Substitutions in a minibinder against a U2A'/phosphoprotein 32 family protein

A tryptophan on a β-strand, with a phenylalanine in the adjoining loop, was the landmark of this binding site. The target was a U2A'/phosphoprotein 32 family A C-terminal domain-containing protein from jawed vertebrates, and a 93-residue minibinder faced it with helices 1 and 4. However plausible, the structures and binding effects described here were computed, not measured.

Target sequence: MDHLTSGQHSQPSNASSFQWLSFAYQGLTEIPYDTILTQTDTLEVLDLSYNLLEEYPSLNSLNLEKLSTLILDCNNYTSHIKFPYMPSVTALFINKNKINNLHMFVEEIRQKFPNIKILSMMNNEAAPSFVNGGSLTQYKDYRQYVISQIPGLEILDDTEVLEKERAQARKTYQLQQSSHSSRTRKDMKHVFL

Starting binder sequence: SKAKERARKKTKLARKVARKMSEAEADPESDEKYEEAYEAYLEAFEDDPDPLSEEKFKKAVKKAIESGSLVLLIAKLILKLGKLIREQDAKDR

The two are predicted to dock like this:
């Protein structure tokens, strides 16, 4: 009836090729570069969840031009993680890791994922919520900070970013941005403590 | 463990949904491709008490294809499946 469900040995059409590669639950301590590199032109989803990963090489040749979704849930990543520059990635899932310094982590995400639209980092110490015993105030502060630092973000964790949230976050955290632009100098003067 | 096996099953089903949606993207005038994607969606979301209707699902997929945002829609589905898994894991505790 349907030859489209046959093994991956036959080449799918260019318009229908969607590549999702999963190494979940394999006890990995290192990213399996040899296998991943054979698919750098086509890979759109990479799932490395439920492993023992602590690093993502930031100085390597992993040039995954089509990679849109990166899933790193349930590993041992810390706030010191360094990523390569990944402009194609629009969704990063890094829930249930060991991230405990929000500023350090968000700065890395802002620099390395310029087109990120979805960031999910629940169940990390750096991301307080009712799920891990954080207060509503802590949750709101966390949320406003991330939104202020990543202006293109559409969804943080499981909640859409609203325009009014973006406006409030910008006012609250304007002085946390280290760069000066002529477009924002007036706003920076209003955020003095 | 039961939580690990649940996550593995949901991952396989999510990959099937993504593949079927990509097949609809390659042949956007084929109602059959959208129907196959919806069938995969229902299987992946069998634990969802309020899944999208066929009409709403097909409309979302067609809109995502027309706007070039199918990969983003897939990421949103992954997010929703993760929420379902977390809710089921909480019930098992």
């Amino acid at each position: 009836m349907d030859h489209l469900t046959s093994g991956q040995h036959s080449q799918p059409s260019n318009a229908s090729s969607f590549q999702w590669l999963s190494f979940a639950y394999q006890g990995l301590t290192e990213i399996p570069y040899d296998t991943i590199l054979t698919q750098t032109d086509t890979l759109e989803v990479l799932d490395l969840s439920y492993n023992l990963l602590e690093e993502y090489p930031s100085l390597n040749s992993l040039n995954l031009e089509k990679l849109s979704t990166l899933i790193l849930d349930c590993n041992n990543y810390t706030s010191h993680i360094k990523f390569p520059y990944m402009p194609s990635v629009t969704a990063l899932f890094i829930n249930k890791n060991k991230i405990n310094n929000l500023h350090m982590f968000v700065e890395e995400i802002r620099q390395k994922f310029p087109n990120i639209k979805i960031l999910s980092m629940m169940n990390n110490e750096a991301a307080p919520s009712f799920v891990n015993g954080g207060s509503l105030t802590q949750y709101k502060d966390y949320r406003q900070y991330v939104i202020s630092q990543i202006p293109g973000l559409e969804i943080l964790d499981d909640t859409e970013v609203l325009e009014k949230e973006r406006a409030q976050a910008r006012k609250t955290y304007q002085l946390q941005q280290s760069s000066h632009s002529s477009r924002t100098r007036k706003d920076m003067k209003h955020v003095f403590l | 463990s039961k939580a690990k096996e649940r996550a593995r099953k949901k991952t396989k089903l999510a990959r099937k949904v993504a593949r079927k949606m990509s097949e609809a993207e390659a042949d956007p005038e084929s109602d059959e491709k959208y129907e196959e994607a919806y069938e995969a969606y229902l299987e992946a979301f069998e634990d969802d008490p309020d899944p999208l209707s066929e009409e709403k699902f097909k409309k979302a997929v067609k809109k995502a294809i027309e706007s070039g945002s199918l990969v983003l829609l897939i990421a949103k589905l992954i997010l929703k499946l993760g929420k379902l898994i977390r809710e089921q894991d909480a019930k098992d505790r």

Each mutant was made from the best binder so far, the current lead, and compared with it.

Gly82Lys put a side chain at a helix 4 position that had no steady contact with the target. Predicted affinity increased, and the mutant became the current lead. The lysine lay against target Ile71 and Phe93 and formed a salt bridge with Asp73, probably suiting a spot where nonpolar surface borders a negative charge.

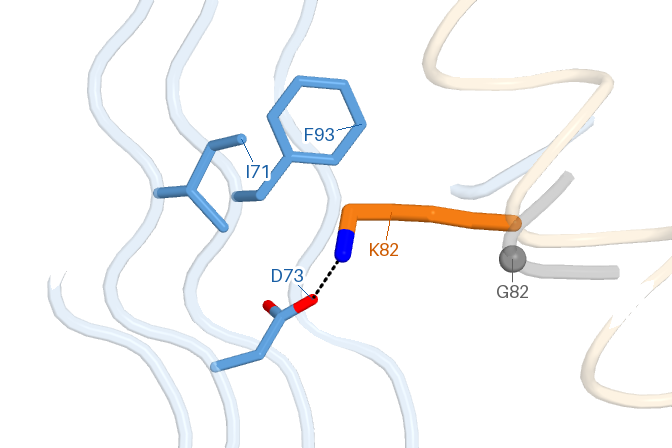
Gly82Lys beside target Ile71, Asp73 and Phe93, with the old residue in gray, the new in orange and the target's residues in blue. Only one of the repeated predictions is pictured each time, with dashes for its possible hydrogen bonds; the discussion ignores those that don't recur across predictions.

Ile78Trp, one turn back along helix 4, replaced a residue that rested on target Trp20 and Phe93. Predicted affinity decreased sharply. The new ring reached Ile71 as well, but binder Ala14 lost its contact with Trp20, suggesting that the bulk disturbed the fit of the neighboring helix.

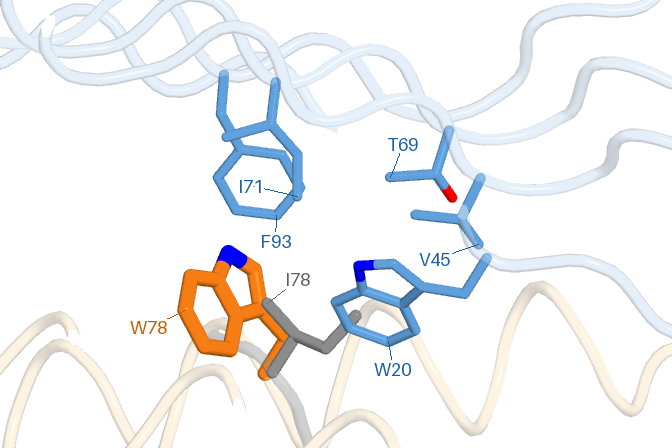
Ile78Trp among target Trp20, Ile71 and Phe93.

In helix 1, Arg15Gln changed a residue that leaned on target Trp20 and hydrogen-bonded to its backbone. The result was an increase in predicted affinity, and Gln15 was carried forward. Glutamine kept both interactions, while binder Ser22 slipped off target Phe18, so the contacts did not explain the gain.

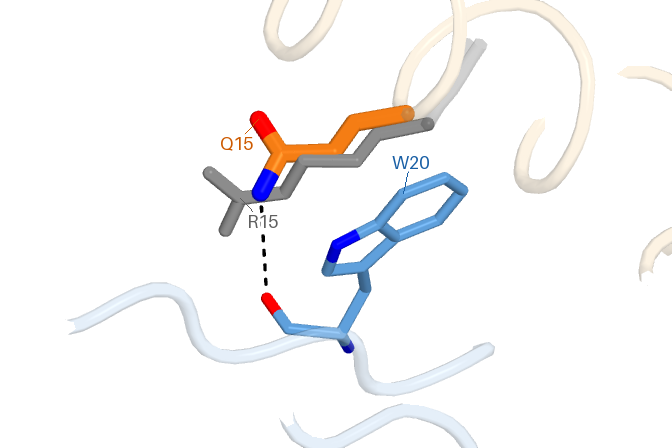
Arg15Gln next to target Trp20.

Thr11Leu + Ser22Thr altered two helix 1 residues, the first grazing target Trp20 and Ser22, the second brushing the target loop from Ser16 to Phe18. A large decrease in predicted affinity followed. Leu11 settled on Trp20 and Thr22 on Phe18, but the binder shifted on the target. Either larger side chain may have forced that movement.

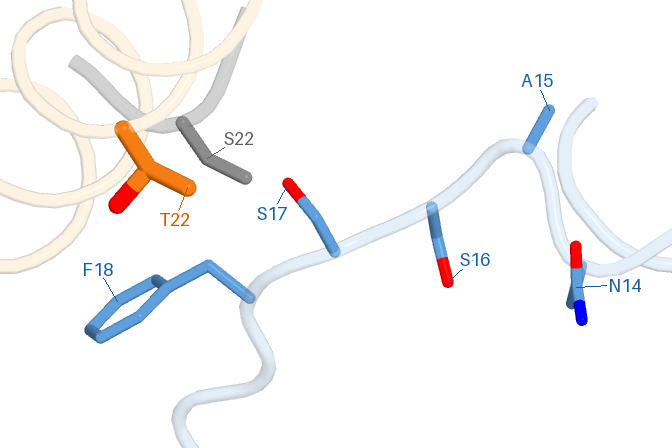
Binder Ser22Thr along the target loop from Asn14 to Phe18.

Ala3Val + Lys4Thr lay at the start of helix 1, where the alanine skimmed target Tyr25 and the lysine rested against it. Predicted affinity decreased. Thr4 still met Tyr25, Val3 found no steady partner, and binder Ser22 regained target Phe18. Both new residues are β-branched, which may have weakened the helix.

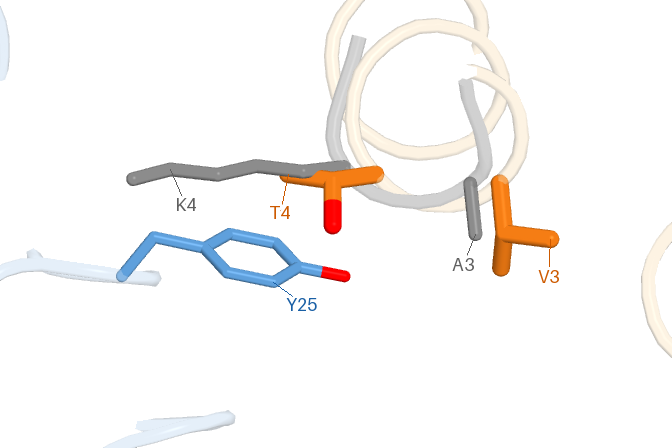
Ala3Val + Lys4Thr near target Tyr25.

Ile74Tyr + Ala75Gln enlarged neighbors on helix 4. The isoleucine had contacted target Phe18, and the alanine had lightly touched Thr69, Ala91, Phe93 and Ile118. Predicted affinity decreased greatly. The binder could no longer be placed with confidence, so crowding against the target's strands was only a possible explanation.

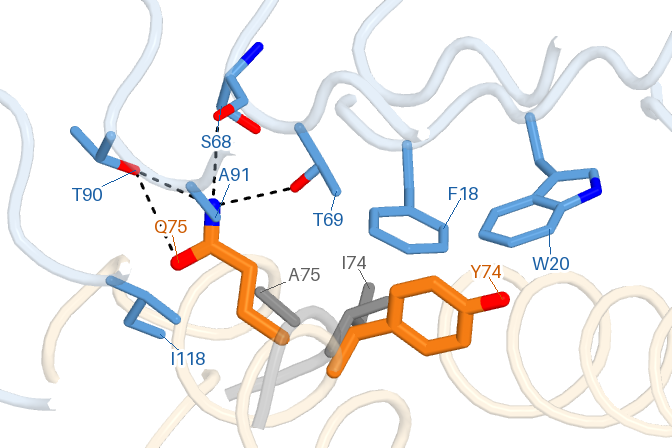
Ile74Tyr + Ala75Gln with target Phe18, Thr69, Ala91 and Ile118.

Ala26Met + Leu72Gln replaced a helix 1 alanine at the fringe of target Ala15 and Ser16, and a helix 4 leucine lying on target Lys117 and Ile118. For this pair, predicted affinity decreased. Met26 made no lasting contact, Gln72 only grazed target Thr90 and Lys117, and binder Lys76 lost its salt bridge to target Glu154. Looser packing around position 72 was a likely cause, though it was not isolated.

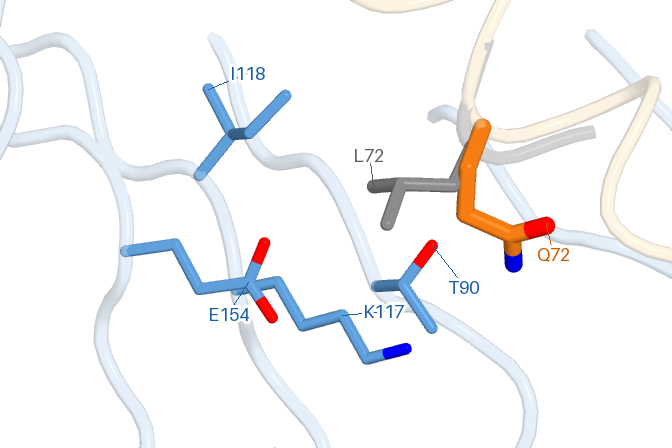
Leu72Gln near target Thr90, Lys117, Ile118 and Glu154.

Ala26Asn + Leu79Phe varied the same alanine along with a helix 4 leucine seated against target Phe93, Ile155 and Asp158. The combination decreased predicted affinity. Phe79 kept those partners, Asn26 met target Ser16, and binder Ile78 gained target Val45. These contacts did not account for the loss, although a rigid ring may have fitted less comfortably than leucine.

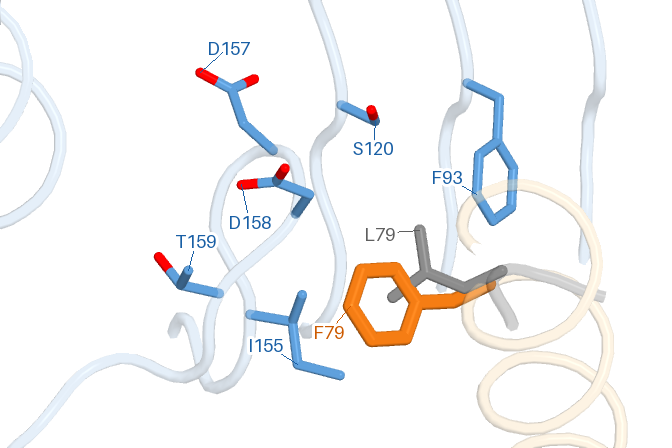
Leu79Phe among target Phe93, Ile155 and Asp158.

Leu72Asn + Ile78Tyr exchanged the leucine on target Lys117 and Ile118 and the isoleucine on target Trp20 and Phe93. The decrease in predicted affinity was steep. Asn72 hydrogen-bonded to target Thr90, Tyr78 added target Ile71, and binder Val71 and Ile74 picked up contacts. However, binder Ala14, Lys76 and Lys82 parted from target Trp20, Glu154 and Ile71, respectively. This echoed earlier mutants, suggesting costs from both a large ring at 78 and an amide at 72.

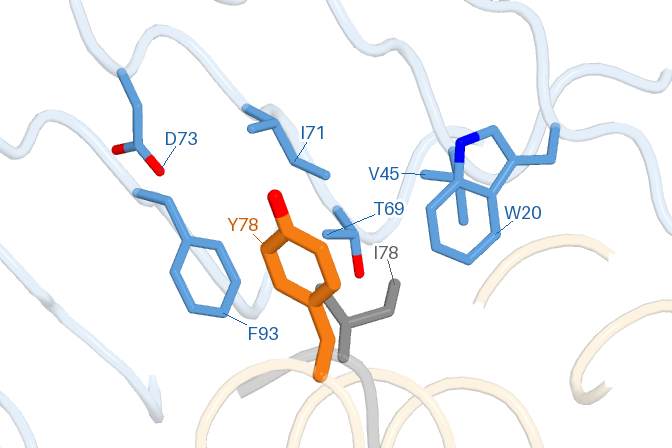
Ile78Tyr among target Trp20, Ile71 and Phe93.

Ala7Tyr + Ala14Met enlarged two helix 1 alanines, the first just reaching target Tyr25 and the second touching Trp20. Predicted affinity increased, and both substitutions joined the current lead. Tyr7 nestled among target Ala24, Tyr25, Asp47 and Tyr50, hydrogen-bonding to Asp47 and Ser49. Met14 stayed on Trp20, and binder Ser22 regained target Phe18. A ring tipped with a hydroxyl seemed well matched to the aromatic and polar patch, but the methionine may also have contributed.

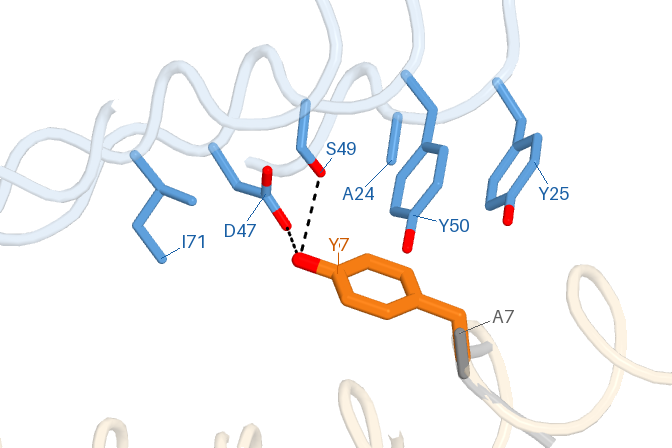
Ala7Tyr with target Ala24, Tyr25, Asp47, Ser49 and Tyr50.

Gln15Ile replaced the glutamine, which in this lead simply lay against target Trp20. Predicted affinity was essentially unchanged, so Gln15 stayed. Isoleucine made the same contact, implying that the amide was not essential.

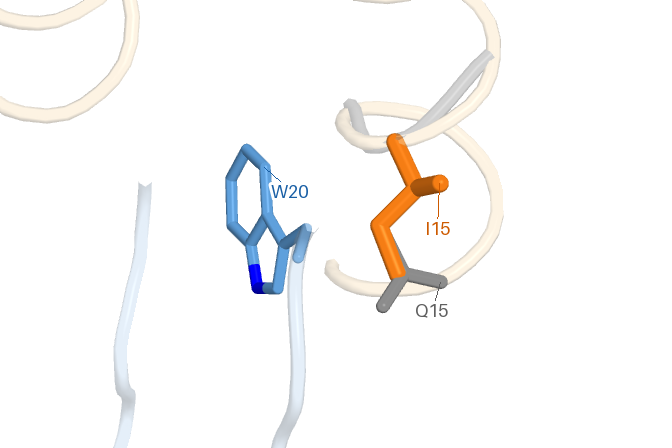
Gln15Ile next to target Trp20.

Ile78Leu swapped the residue on target Trp20 and Phe93 for its isomer. Predicted affinity held steady, and Ile78 was retained. Leucine kept both partners and added target Ile71, while binder Thr11 lost touch with Trp20. Tryptophan and tyrosine had also reached Ile71, so a moderate aliphatic shape apparently mattered more than that extra contact.

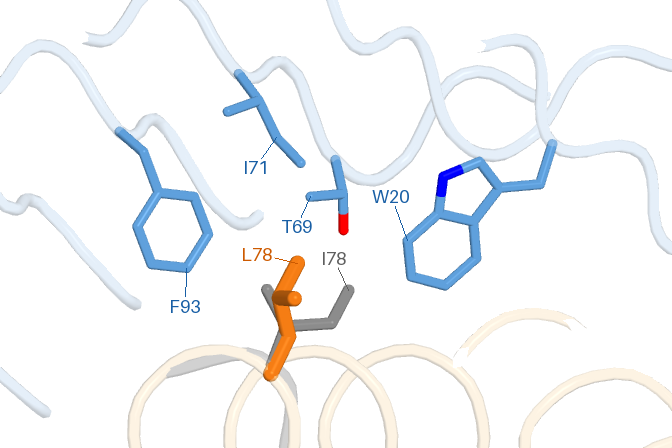
Ile78Leu among target Trp20, Thr69, Ile71 and Phe93.

Val71Arg placed a charge on helix 4 where valine had touched target Ser68. There was no clear change in predicted affinity, and the current lead stood. Arginine kept Ser68, reached Phe18 and formed a salt bridge with target Glu44. The cost of ordering and desolvating a long, charged side chain may have offset these gains.

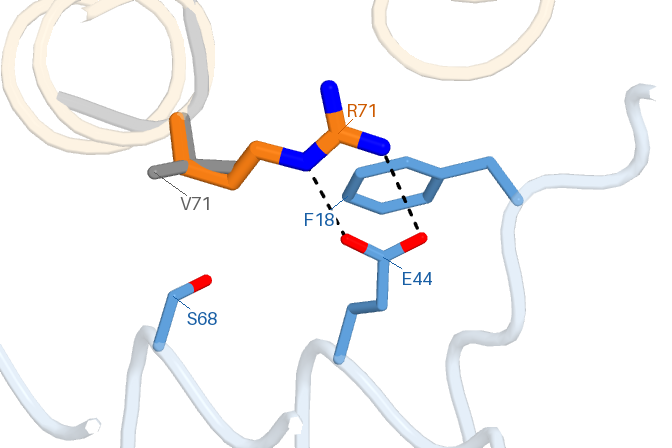
Val71Arg beside target Phe18, Glu44 and Ser68.

Ala18Leu + Val71Asn changed a helix 1 alanine on target Phe18 and Trp20, together with the valine on Ser68. Predicted affinity remained about the same, and neither was kept. Leu18 contacted target Gln19 and Trp20, while Asn71 held Ser68. Binder Ser22 gained a hydrogen bond to Gln19, but both it and binder Ile74 lost Phe18, in what looked like an even trade.

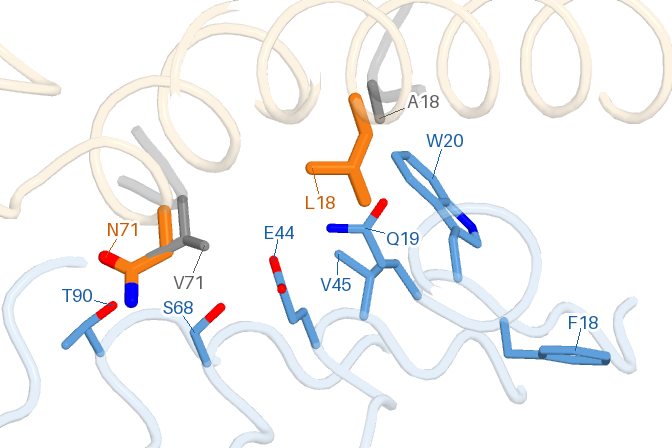
Ala18Leu + Val71Asn with target Phe18, Gln19, Trp20 and Ser68.

Leu72Glu + Lys76Arg replaced the leucine on target Lys117 and Ile118 and a lysine that paired with target Glu154 and touched Ile155. This left predicted affinity roughly level and the current lead in place. Glu72 gave up Ile118 but formed a salt bridge with Lys117, while Arg76 kept the lysine's partners and added a bridge to target Glu160. The new charge pairs may have compensated for lost nonpolar packing.

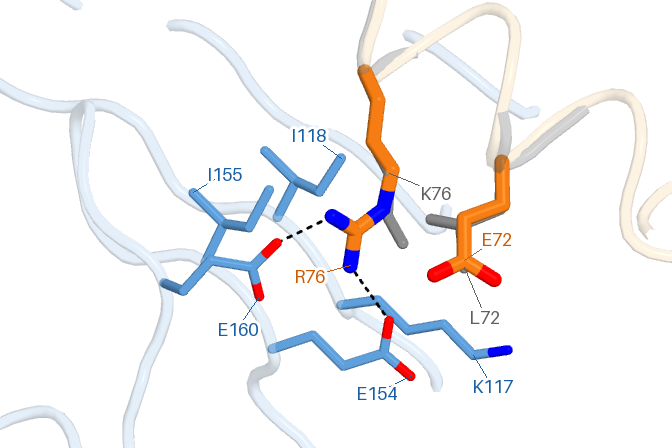
Leu72Glu + Lys76Arg near target Lys117, Glu154, Ile155 and Glu160.

Ala26Val altered a helix 1 residue that had no steady target partner in this lead. Predicted affinity hardly moved, and the alanine remained. Valine reached target Ser16, a loop contact probably too peripheral to matter.

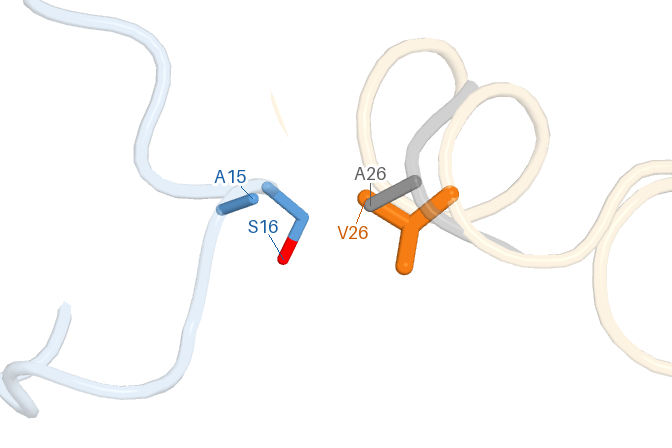
Ala26Val beside target Ala15 and Ser16.

The best design of the series carried Ala7Tyr + Ala14Met + Arg15Gln + Gly82Lys. Its predicted affinity was far higher than that of the starting binder, and its interface was modelled with confidence.

Final binder sequence: SKAKERYRKKTKLMQKVARKMSEAEADPESDEKYEEAYEAYLEAFEDDPDPLSEEKFKKAVKKAIESGSLVLLIAKLILKLKKLIREQDAKDR

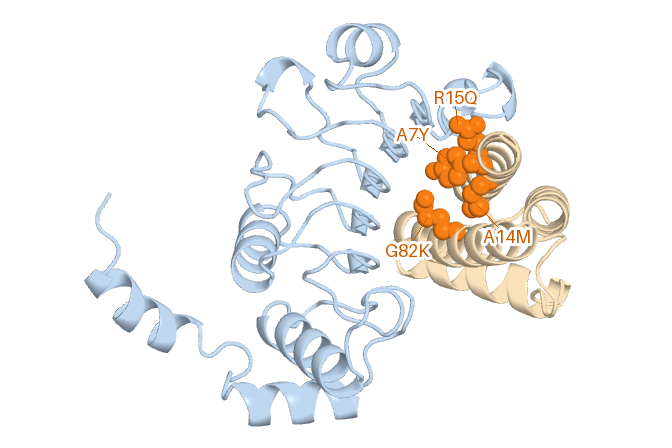
The whole final complex, with the target in pale blue, the binder in pale orange and the side chains that differ from the start as orange spheres.

Overall, the predictions favored a binder that surrounded target Trp20 and Phe18 with closely fitting side chains. On helix 1, Thr11, Met14, Gln15 and Ala18 lined the tryptophan, with glutamine preferred to arginine at 15 and isoleucine about as good. Tyr7, tested only alongside Met14, supplied a ring for target Tyr25 and Tyr50 and hydrogen bonds for Asp47 and Ser49.

On helix 4, they favored Ile74 on target Phe18, isoleucine or leucine at 78, Leu79 on target Phe93, and a lysine at 82 reaching target Asp73. Leu72 and Lys76 suited the edge near target Lys117 and Glu154, where glutamate and arginine together did equally well. The models argued against a large aromatic residue at 78 and, from paired substitutions only, against extra bulk at 11, 22, 74, 75 and 79, neutral amides at 72, and β-branching at 3 and 4. Added contacts from binder positions 26 and 71 brought no predicted benefit.